# Side-chain replacements in a nanobody against TIMP-3

The surface covered by this nanobody consisted mostly of beta strands and their adjoining loops, with aromatic and aliphatic side chains scattered among charged ones. It belonged to the NTR domain of rat metalloproteinase inhibitor 3 (TIMP-3). None of these binders was made or assayed, so all structures and binding effects are predictions.

Target sequence: CTCSPSHPQDAFCNSDIVIRAKVVGKKLVKEGPFGTLVYTIKQMKMYRGFSKMPHVQYIHTEASESLCGLKLEVNKYQYLLTGRVYEGKMYTGLCNFVERWDHLTLSQRKGLNYRYHLGC

Starting nanobody: QWQLVESGGGLVQAGGSLRLSCTASGFTSSLDKMGWYRQTAGNEREWVALITIFGGTAYADSVKGRFTISRDNAKNTVYLQMNSLKPEDTAVYYCTALYIKDEDVKTDHYWGQGTPVTVSS

The two are predicted to dock like this:
Amino acid sequence: CTCSPSHPQDAFCNSDIVIRAKVVGKKLVKEGPFGTLVYTIKQMKMYRGFSKMPHVQYIHTEASESLCGLKLEVNKYQYLLTGRVYEGKMYTGLCNFVERWDHLTLSQRKGLNYRYHLGC
Amino acid sequence: QWQLVESGGGLVQAGGSLRLSCTASGFTSSLDKMGWYRQTAGNEREWVALITIFGGTAYADSVKGRFTISRDNAKNTVYLQMNSLKPEDTAVYYCTALYIKDEDVKTDHYWGQGTPVTVSS
Repeated sequence: CTCSPSHPQDAFCNSDIVIRAKVVGKKLVKEGPFGTLVYTIKQMKMYRGFSKMPHVQYIHTEASESLCGLKLEVNKYQYLLTGRVYEGKMYTGLCNFVERWDHLTLSQRKGLNYRYHLGC
Repeated sequence: QWQLVESGGGLVQAGGSLRLSCTASGFTSSLDKMGWYRQTAGNEREWVALITIFGGTAYADSVKGRFTISRDNAKNTVYLQMNSLKPEDTAVYYCTALYIKDEDVKTDHYWGQGTPVTVSS
């Protein structure tokens, strides 16, 4: 899996969904040699995606890093999650901007609330 | 009511190529993954390739570099381009599809009827 670095402004504009959320569960769905992780989340705030999916409960990702799967810790952190919506499901991966909320700078938090939507 | 319809199988000389197609119809939602398995007589089905909804691909070691999977989401069709075919690639090739339901995290796994491929020496 190979990703280009992304700026938070660009990640905001290029994502269907941008949310702050807790991860409250996960389940591995395995078929063949590769699986899908489905995370259950509690949405704390939505910054982008109201017209596509106003309330996100589940996030789909590949179980394998070779297919750009994302690992999130359950019941430990809040995250800024970005991803795409396809036919009513939210997908995310290693190449999306995903970061622990407590790792975001004040400038990034202000960007999410007040600035990034203006530069799309 | 759903169908997975394979086509493109047949007889080919070693070193040749075939392109398999599989069209999905009658599904109410997008399929999370599509792919191919193959089976020789008296053996279990062997995974060959998969493609995810956003185009991530994976291959069995025995076909890497020779087979390419691709999809056309507008047509709900997946393709398997098989190059540099060997007699050991002789098998019935099955299209497969996977749908993951959000709420119960249940999976529905679908299979086509299969298309035979024979690679002669």

Numbering runs sequentially along each chain, without an antibody scheme. At the start, the binder's CDR1 loop reached target Y86, E87, K89 and Y91, as well as T36 and E62. CDR2 lay against target F34, L67, Y86 and Y91, while CDR3 covered the strands bearing target V29, V38 and H60. Each variant was built from and compared with the template, meaning the best design up to that point.

## D to E at position 102

Replacing D with E at position 102 in CDR3 was predicted to be helpful, and this variant became the template. Both acids lay against target Y58, H60 and K89 and hydrogen-bonded to H60. The unchanged contacts did not explain the gain, although an extra methylene may have let the carboxylate reach its partners more comfortably.

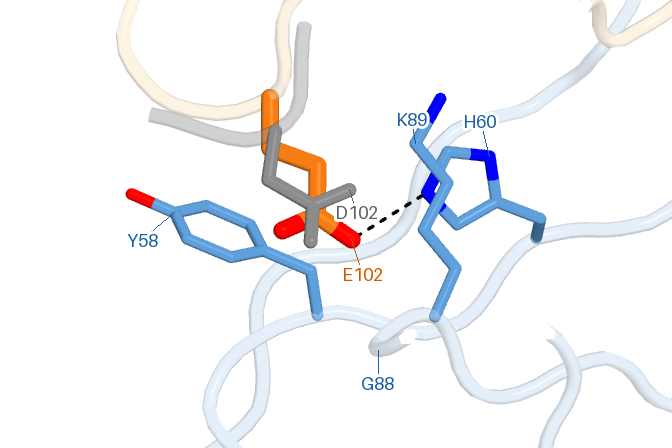
D to E at binder position 102, with the old side chain gray, the new one orange, and target Y58, H60, G88 and K89 blue. Dashes in these pictures mark polar contacts in a single prediction; some don't hold up in repeat predictions, and the text doesn't count them.

## H to Q at position 109

H to Q at position 109 in CDR3 was predicted to be harmless, leaving the template unchanged. Histidine had hydrogen-bonded to target E31, whereas glutamine only grazed it. That bond apparently contributed little.

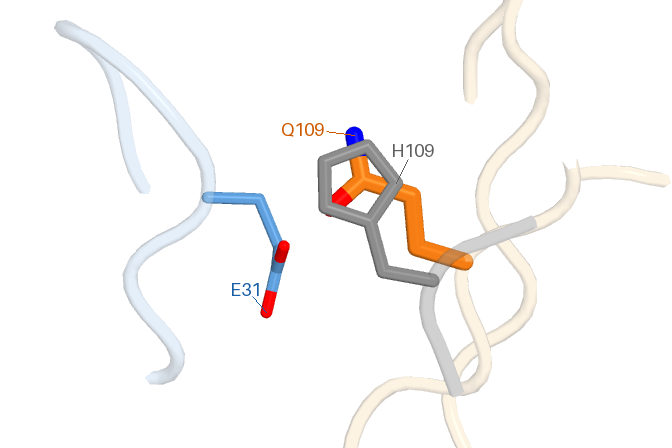
H to Q at position 109, beside target E31.

## G to N at position 56

The prediction for G to N at position 56 in CDR2 was neutral, and the template stayed. Glycine had hardly reached target L67, while asparagine hydrogen-bonded to its backbone. Elsewhere, binder K33 gained a salt bridge to target E31 but lost its bond to the target G35 backbone, so gains and losses may have cancelled.

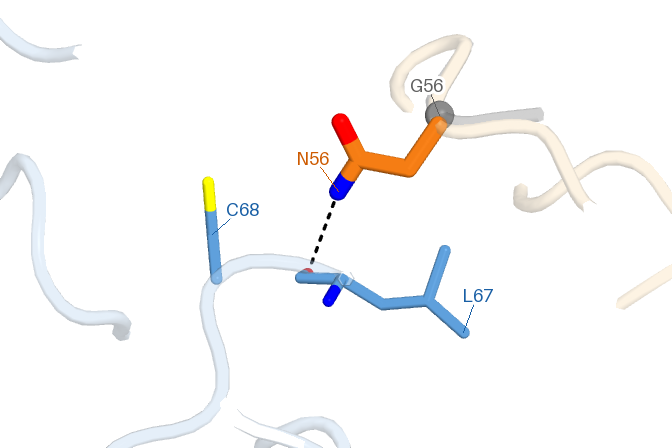
G to N at position 56, with target L67 and C68.

## S to D at position 30 and E to W at 102

Together, S to D at position 30 and E to W at 102 were predicted to be very harmful and were discarded. Binder S30 had touched target Y86 and hydrogen-bonded to E87, while binder E102 had bonded to target H60. The variant could not be placed reliably, leaving its contacts unknown. An acid beside target E87 could have been repelled, or tryptophan could have crowded the H60 site.

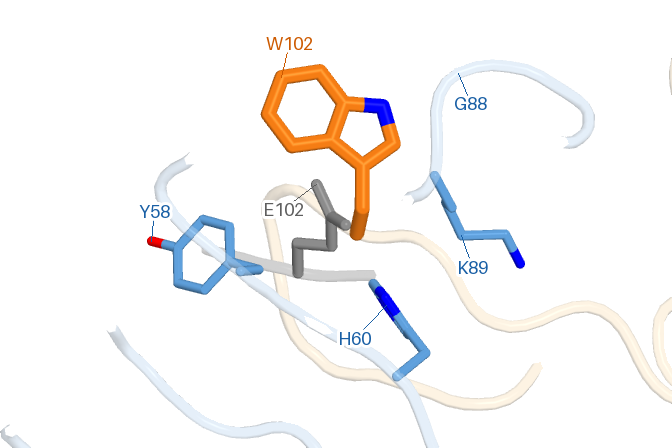
E to W at position 102, with target Y58, H60 and K89.

## I to M at position 53, F to D at 54, A to I at 58 and H to G at 109

Combining I to M at position 53, F to D at 54, A to I at 58 and H to G at 109 was predicted to be severely harmful, and none was kept. No dependable binding arrangement emerged. In the template, binder I53 and F54 had rested on target Y86 and Y91, A58 on target F34 and L67, and H109 on target E31. Putting a charge against the tyrosines was a plausible cause, but the replacements were not separated.

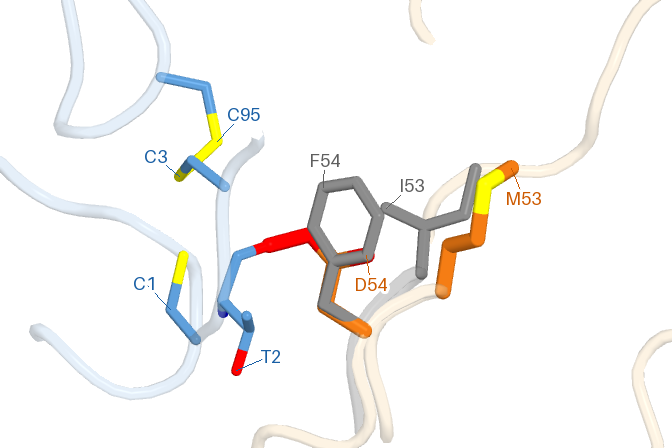
F to D at position 54 and I to M at 53, with the old binder overlaid on the new placement and target C1, T2, C3 and C95 drawn.

## T to A at position 28, I to V at 53, G to N at 56 and V to L at 105

T to A at position 28, I to V at 53, G to N at 56 and V to L at 105 were jointly predicted to be slightly helpful, and all entered the template. Binder L105 kept valine's contacts with target K27 and V38, reached Y58 and added a backbone hydrogen bond to K27. Binder V53 retained target Y86 and Y91, N56 settled against target L67, and position 28 had no consistent partner before or after. Leucine's longer reach may have mattered, though the credit belonged to the set.

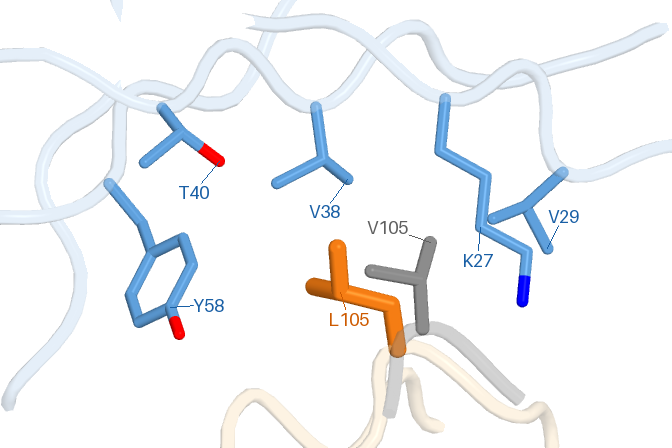
V to L at position 105, among target K27, V29, V38 and Y58.

## D to L at position 32, F to L at 54, N to K at 56 and A to G at 58

The variant with D to L at position 32, F to L at 54, N to K at 56 and A to G at 58 was predicted to be harmless but was not adopted. Position 32 lost its salt bridge to target K89 and hydrogen bond to Y91, and position 58 lost target F34. Position 54 traded target R84 for Y86 while keeping Y91, and position 56 added target C68. New hydrogen bonds from binder S29 and S30 to target E87 may have offset the losses.

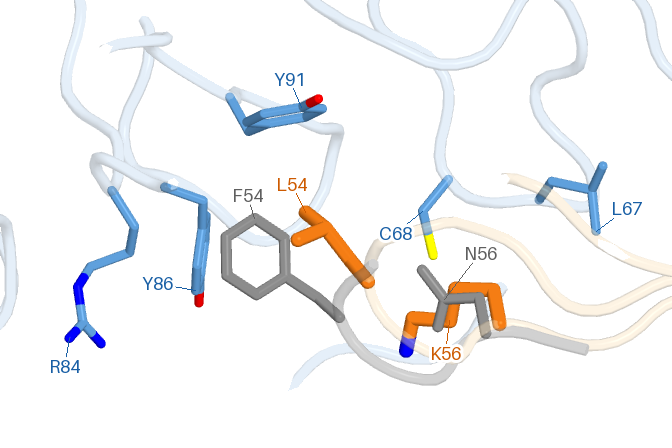
F to L at position 54 and N to K at 56, with target L67, C68, R84, Y86 and Y91.

## K to Y at position 33 and I to W at 100

K to Y at position 33 with I to W at 100 was predicted to be highly harmful, so the template stood. Binder K33 had formed a salt bridge with target E62 and hydrogen bonds with T36 and the G35 backbone. Binder I100 had nestled among target V29, T36, V38 and H60. The new complex was too uncertain to interpret, but lost charge pairing, excess aromatic bulk or both could have been responsible.

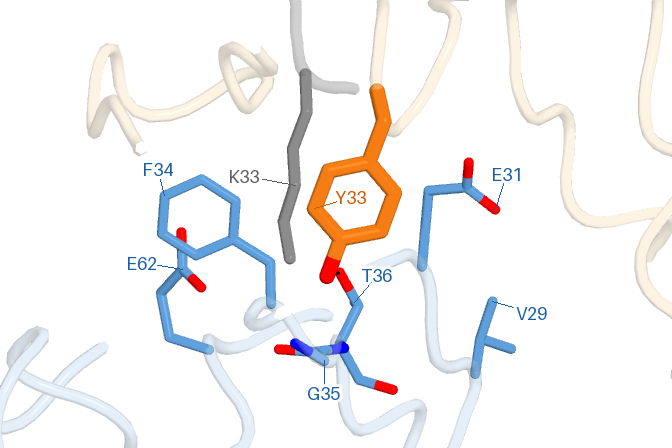
K to Y at position 33, with target E31, G35, T36 and E62.

## F to L at position 54 and A to K at 58

A slightly helpful effect was predicted for F to L at position 54 plus A to K at 58, and both were carried forward. Leucine kept target Y91 but lost R84, and lysine gave up alanine's contact with target F34 without finding a stable partner. Binder K33 now touched that phenylalanine. These contacts offered no clear explanation for the small gain.

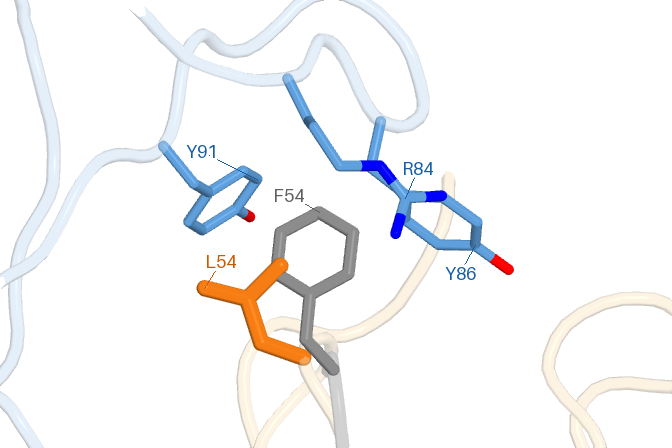
F to L at position 54, near target R84, Y86 and Y91.

## L to A at position 31

L to A at position 31 in CDR1 was predicted to be helpful and joined the template. Neither residue made lasting contact with the target, but neighboring binder D32 now leaned against target Y91. The benefit was probably indirect, perhaps because a smaller side chain let the loop settle differently.

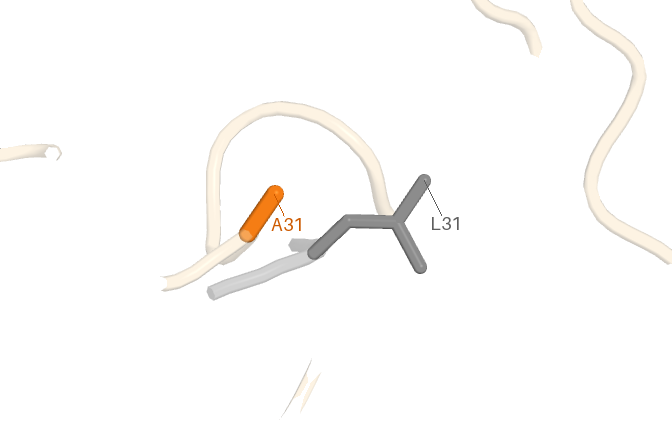
L to A at position 31, with no target residue near enough to draw.

## K to N at position 33 and T to F at 57

Pairing K to N at position 33 with T to F at 57 was predicted to be harmful, and the pair was dropped. Asparagine still touched target F34 but lacked lysine's salt bridge to E62 and hydrogen bond to T36. Binder T57 had only brushed target L67, and phenylalanine found no regular partner. The missing lysine seemed the likelier cause, although it was not changed alone.

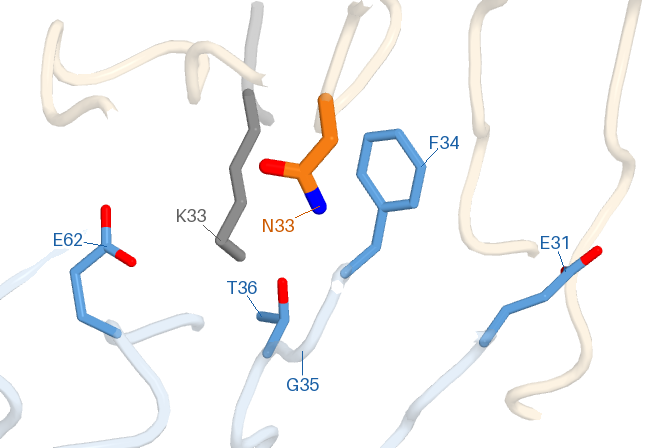
K to N at position 33, with target F34, T36 and E62.

## K to N at position 33 and N to K at 56

K to N at position 33 and N to K at 56 gave a harmful prediction and were set aside. The binder shifted on the target. Its N33 hydrogen-bonded to target E31 in place of lysine's contacts with F34, T36 and E62, while position 56 exchanged packing against target L67 and C68 for a bond to the L67 backbone. The setbacks sharing N33 suggested that a short, neutral amide could not substitute for a long, positive side chain.

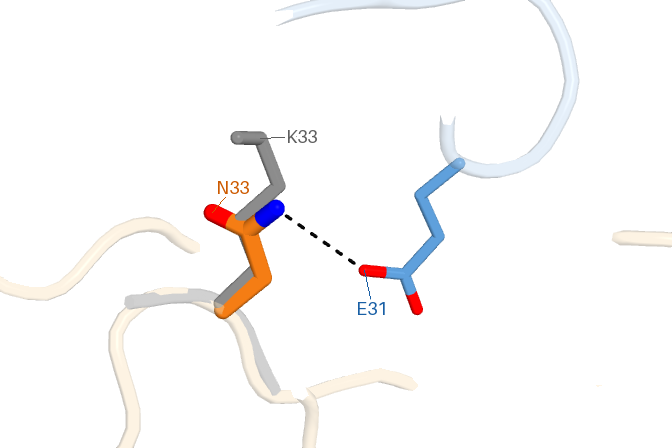
K to N at position 33 near target E31, with the old binder superimposed on the new placement.

## L to V at position 98, T to A at 107 and H to Q at 109

In CDR3, L to V at position 98, T to A at 107 and H to Q at 109 were predicted to be helpful together, forming the next template. Valine preserved leucine's contact with target E31. Alanine only skimmed target V29, K30 and E31, where threonine had pressed against E31, and position 109 had no steady partner in either design. Hydrogen bonds appeared from binder K58 to target S66 and from the binder L105 backbone to target K27, so trimming may have improved the fit elsewhere.

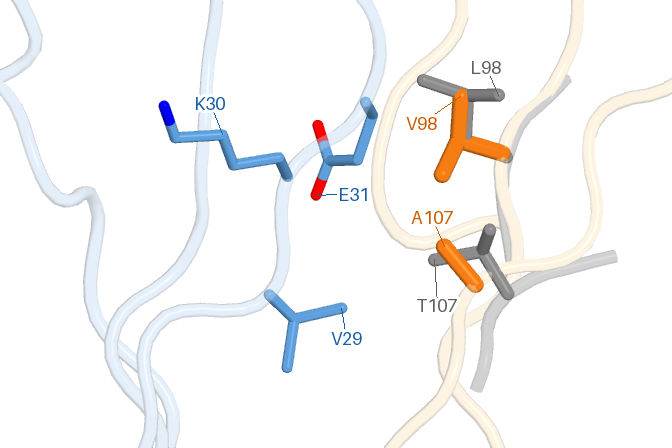
T to A at position 107 and L to V at 98, beside target V29, K30 and E31.

## D to F at position 32 and L to I at 50

D to F at position 32 combined with L to I at 50 was predicted to be helpful, and both were retained. Phenylalanine lost aspartate's bonds to target K89 and Y91 and made no persistent contact of its own. Isoleucine kept target F34 and added L67. Binder A31 also came against target Y86 and E87, and binder T52 against target L67. This broader packing may have outweighed the salt bridge, since charged groups pay a price for shedding water.

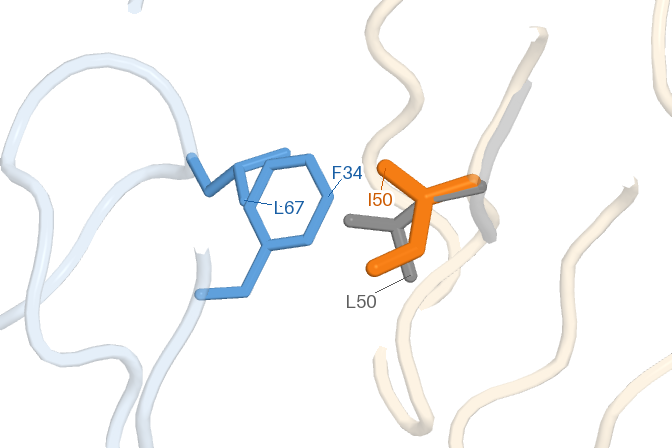
L to I at position 50, with target F34 and L67.

## A to F at position 31, N to G at 56, K to A at 58 and L to G at 105

The set of A to F at position 31, N to G at 56, K to A at 58 and L to G at 105 was predicted to be harmful and went no further. Position 31 kept target Y86 but lost E87 and a backbone bond to Y91. Positions 56 and 58 gave up target C68 and S66, respectively, and scarcely reached L67. Glycine at 105 lost leucine's hold on target K27, V38 and Y58. Added bulk in CDR1 and lost packing in the other loops could each have contributed.

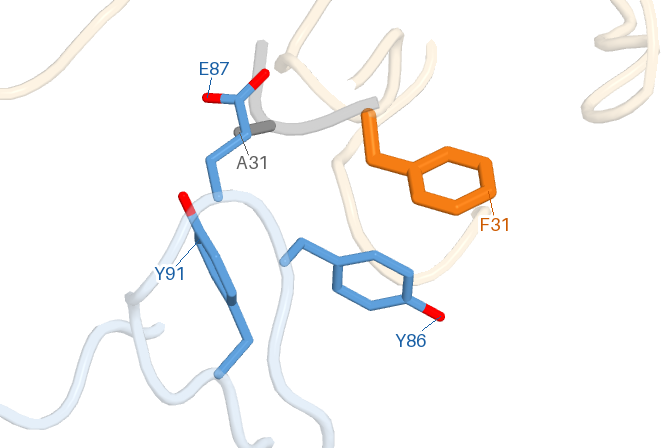
A to F at position 31, near target Y86, E87 and Y91.

## I to L at position 50

Reverting I to L at position 50 was predicted to be harmless, and the template kept isoleucine. Both isomers contacted target F34 and L67, so either seemed to suit this hydrophobic patch. Because the reversion left binder F32 in place, it pointed to D to F at position 32 as the main source of that pair's earlier gain, presumably through an indirect effect.

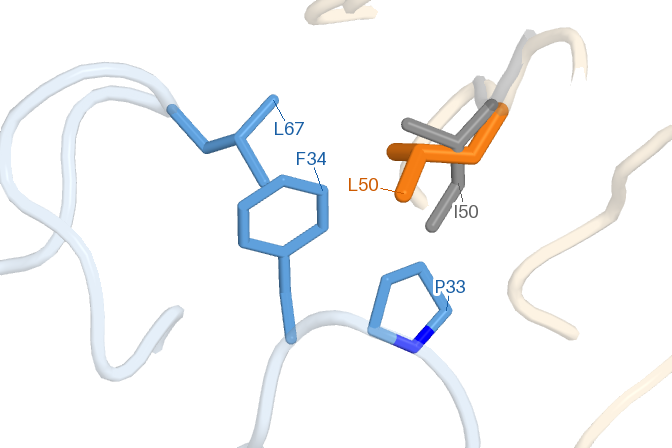
I to L at position 50, beside target P33, F34 and L67.

## I to S at position 100 and A to V at 107

I to S at position 100 alongside A to V at 107 was predicted to be harmful, and neither was adopted. Serine preserved the backbone bond to target K89 and hydrogen-bonded to H60, but lost isoleucine's packing against V29, E31, T36 and H60. Valine met target V29 and K30 more fully than alanine had. A new hydrogen bond probably could not repay the lost nonpolar contact, though crowding at 107 remained possible.

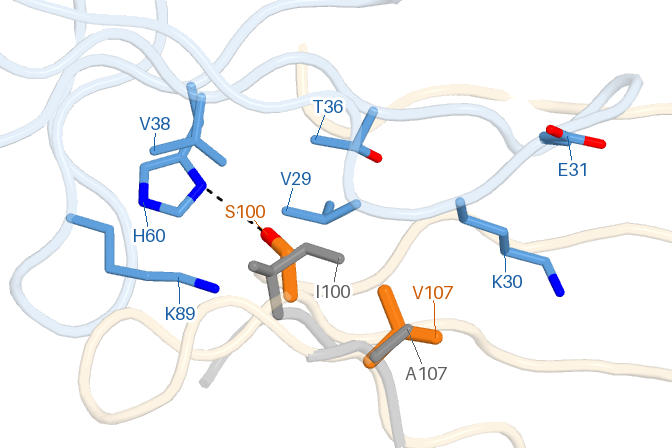
I to S at position 100 and A to V at 107, with target V29, K30, T36, H60 and K89.

## The resulting design

The best design was the template formed by D to F at position 32 and L to I at 50, and it was predicted to bind far better than the starting nanobody. It also carried A28, A31, V53, L54, N56, K58, V98, E102, L105, A107 and Q109 from earlier replacements.

Final sequence: QWQLVESGGGLVQAGGSLRLSCTASGFASSAFKMGWYRQTAGNEREWVAIITVLGNTKYADSVKGRFTISRDNAKNTVYLQMNSLKPEDTAVYYCTAVYIKEEDLKADQYWGQGTPVTVSS

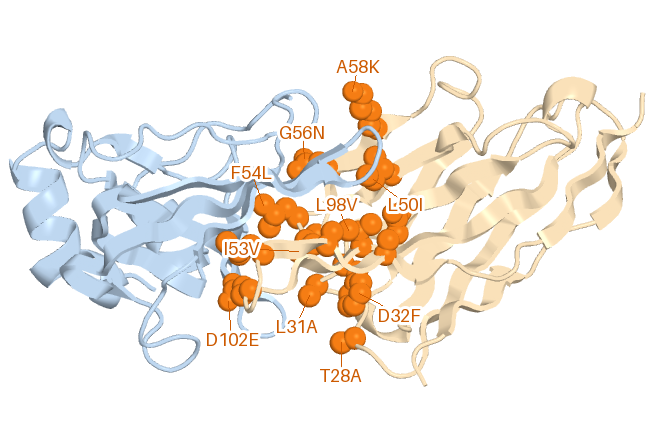
The whole final complex, with the target pale blue, the binder pale orange and side chains that differ from the start as orange spheres.

## What this target wants from a binder

The predictions favored a long, positive side chain at binder position 33, within reach of target E31, E62 and T36, and a branched hydrophobic one at 100, against target V29, T36 and H60. Every variant altering either fared worse, although each included another replacement. In CDR3 they also favored glutamate over aspartate at 102, beside target H60 and K89, and more tentatively leucine at 105, against target K27, V38 and Y58.

In CDR2, the favored design offered aliphatic side chains to the target's hydrophobic patches: isoleucine or leucine at 50 for target F34 and L67, and valine at 53 and leucine at 54 around target Y91. Polar residues at 56 and 58 lined the target loop from S66 to C68. Alanine at 31 and phenylalanine at 32 were preferred, apparently for indirect reasons, while the original polar bonds from 32 and 109 were dispensable.

The predictions argued against removing the charge at 33 or making 100 either small and polar or very bulky. With less certainty, because the replacements came in groups, they also discouraged acids at 30 and 54, large aromatics at 31 and 102, and stripping back the side chains at 56, 58 and 105 together.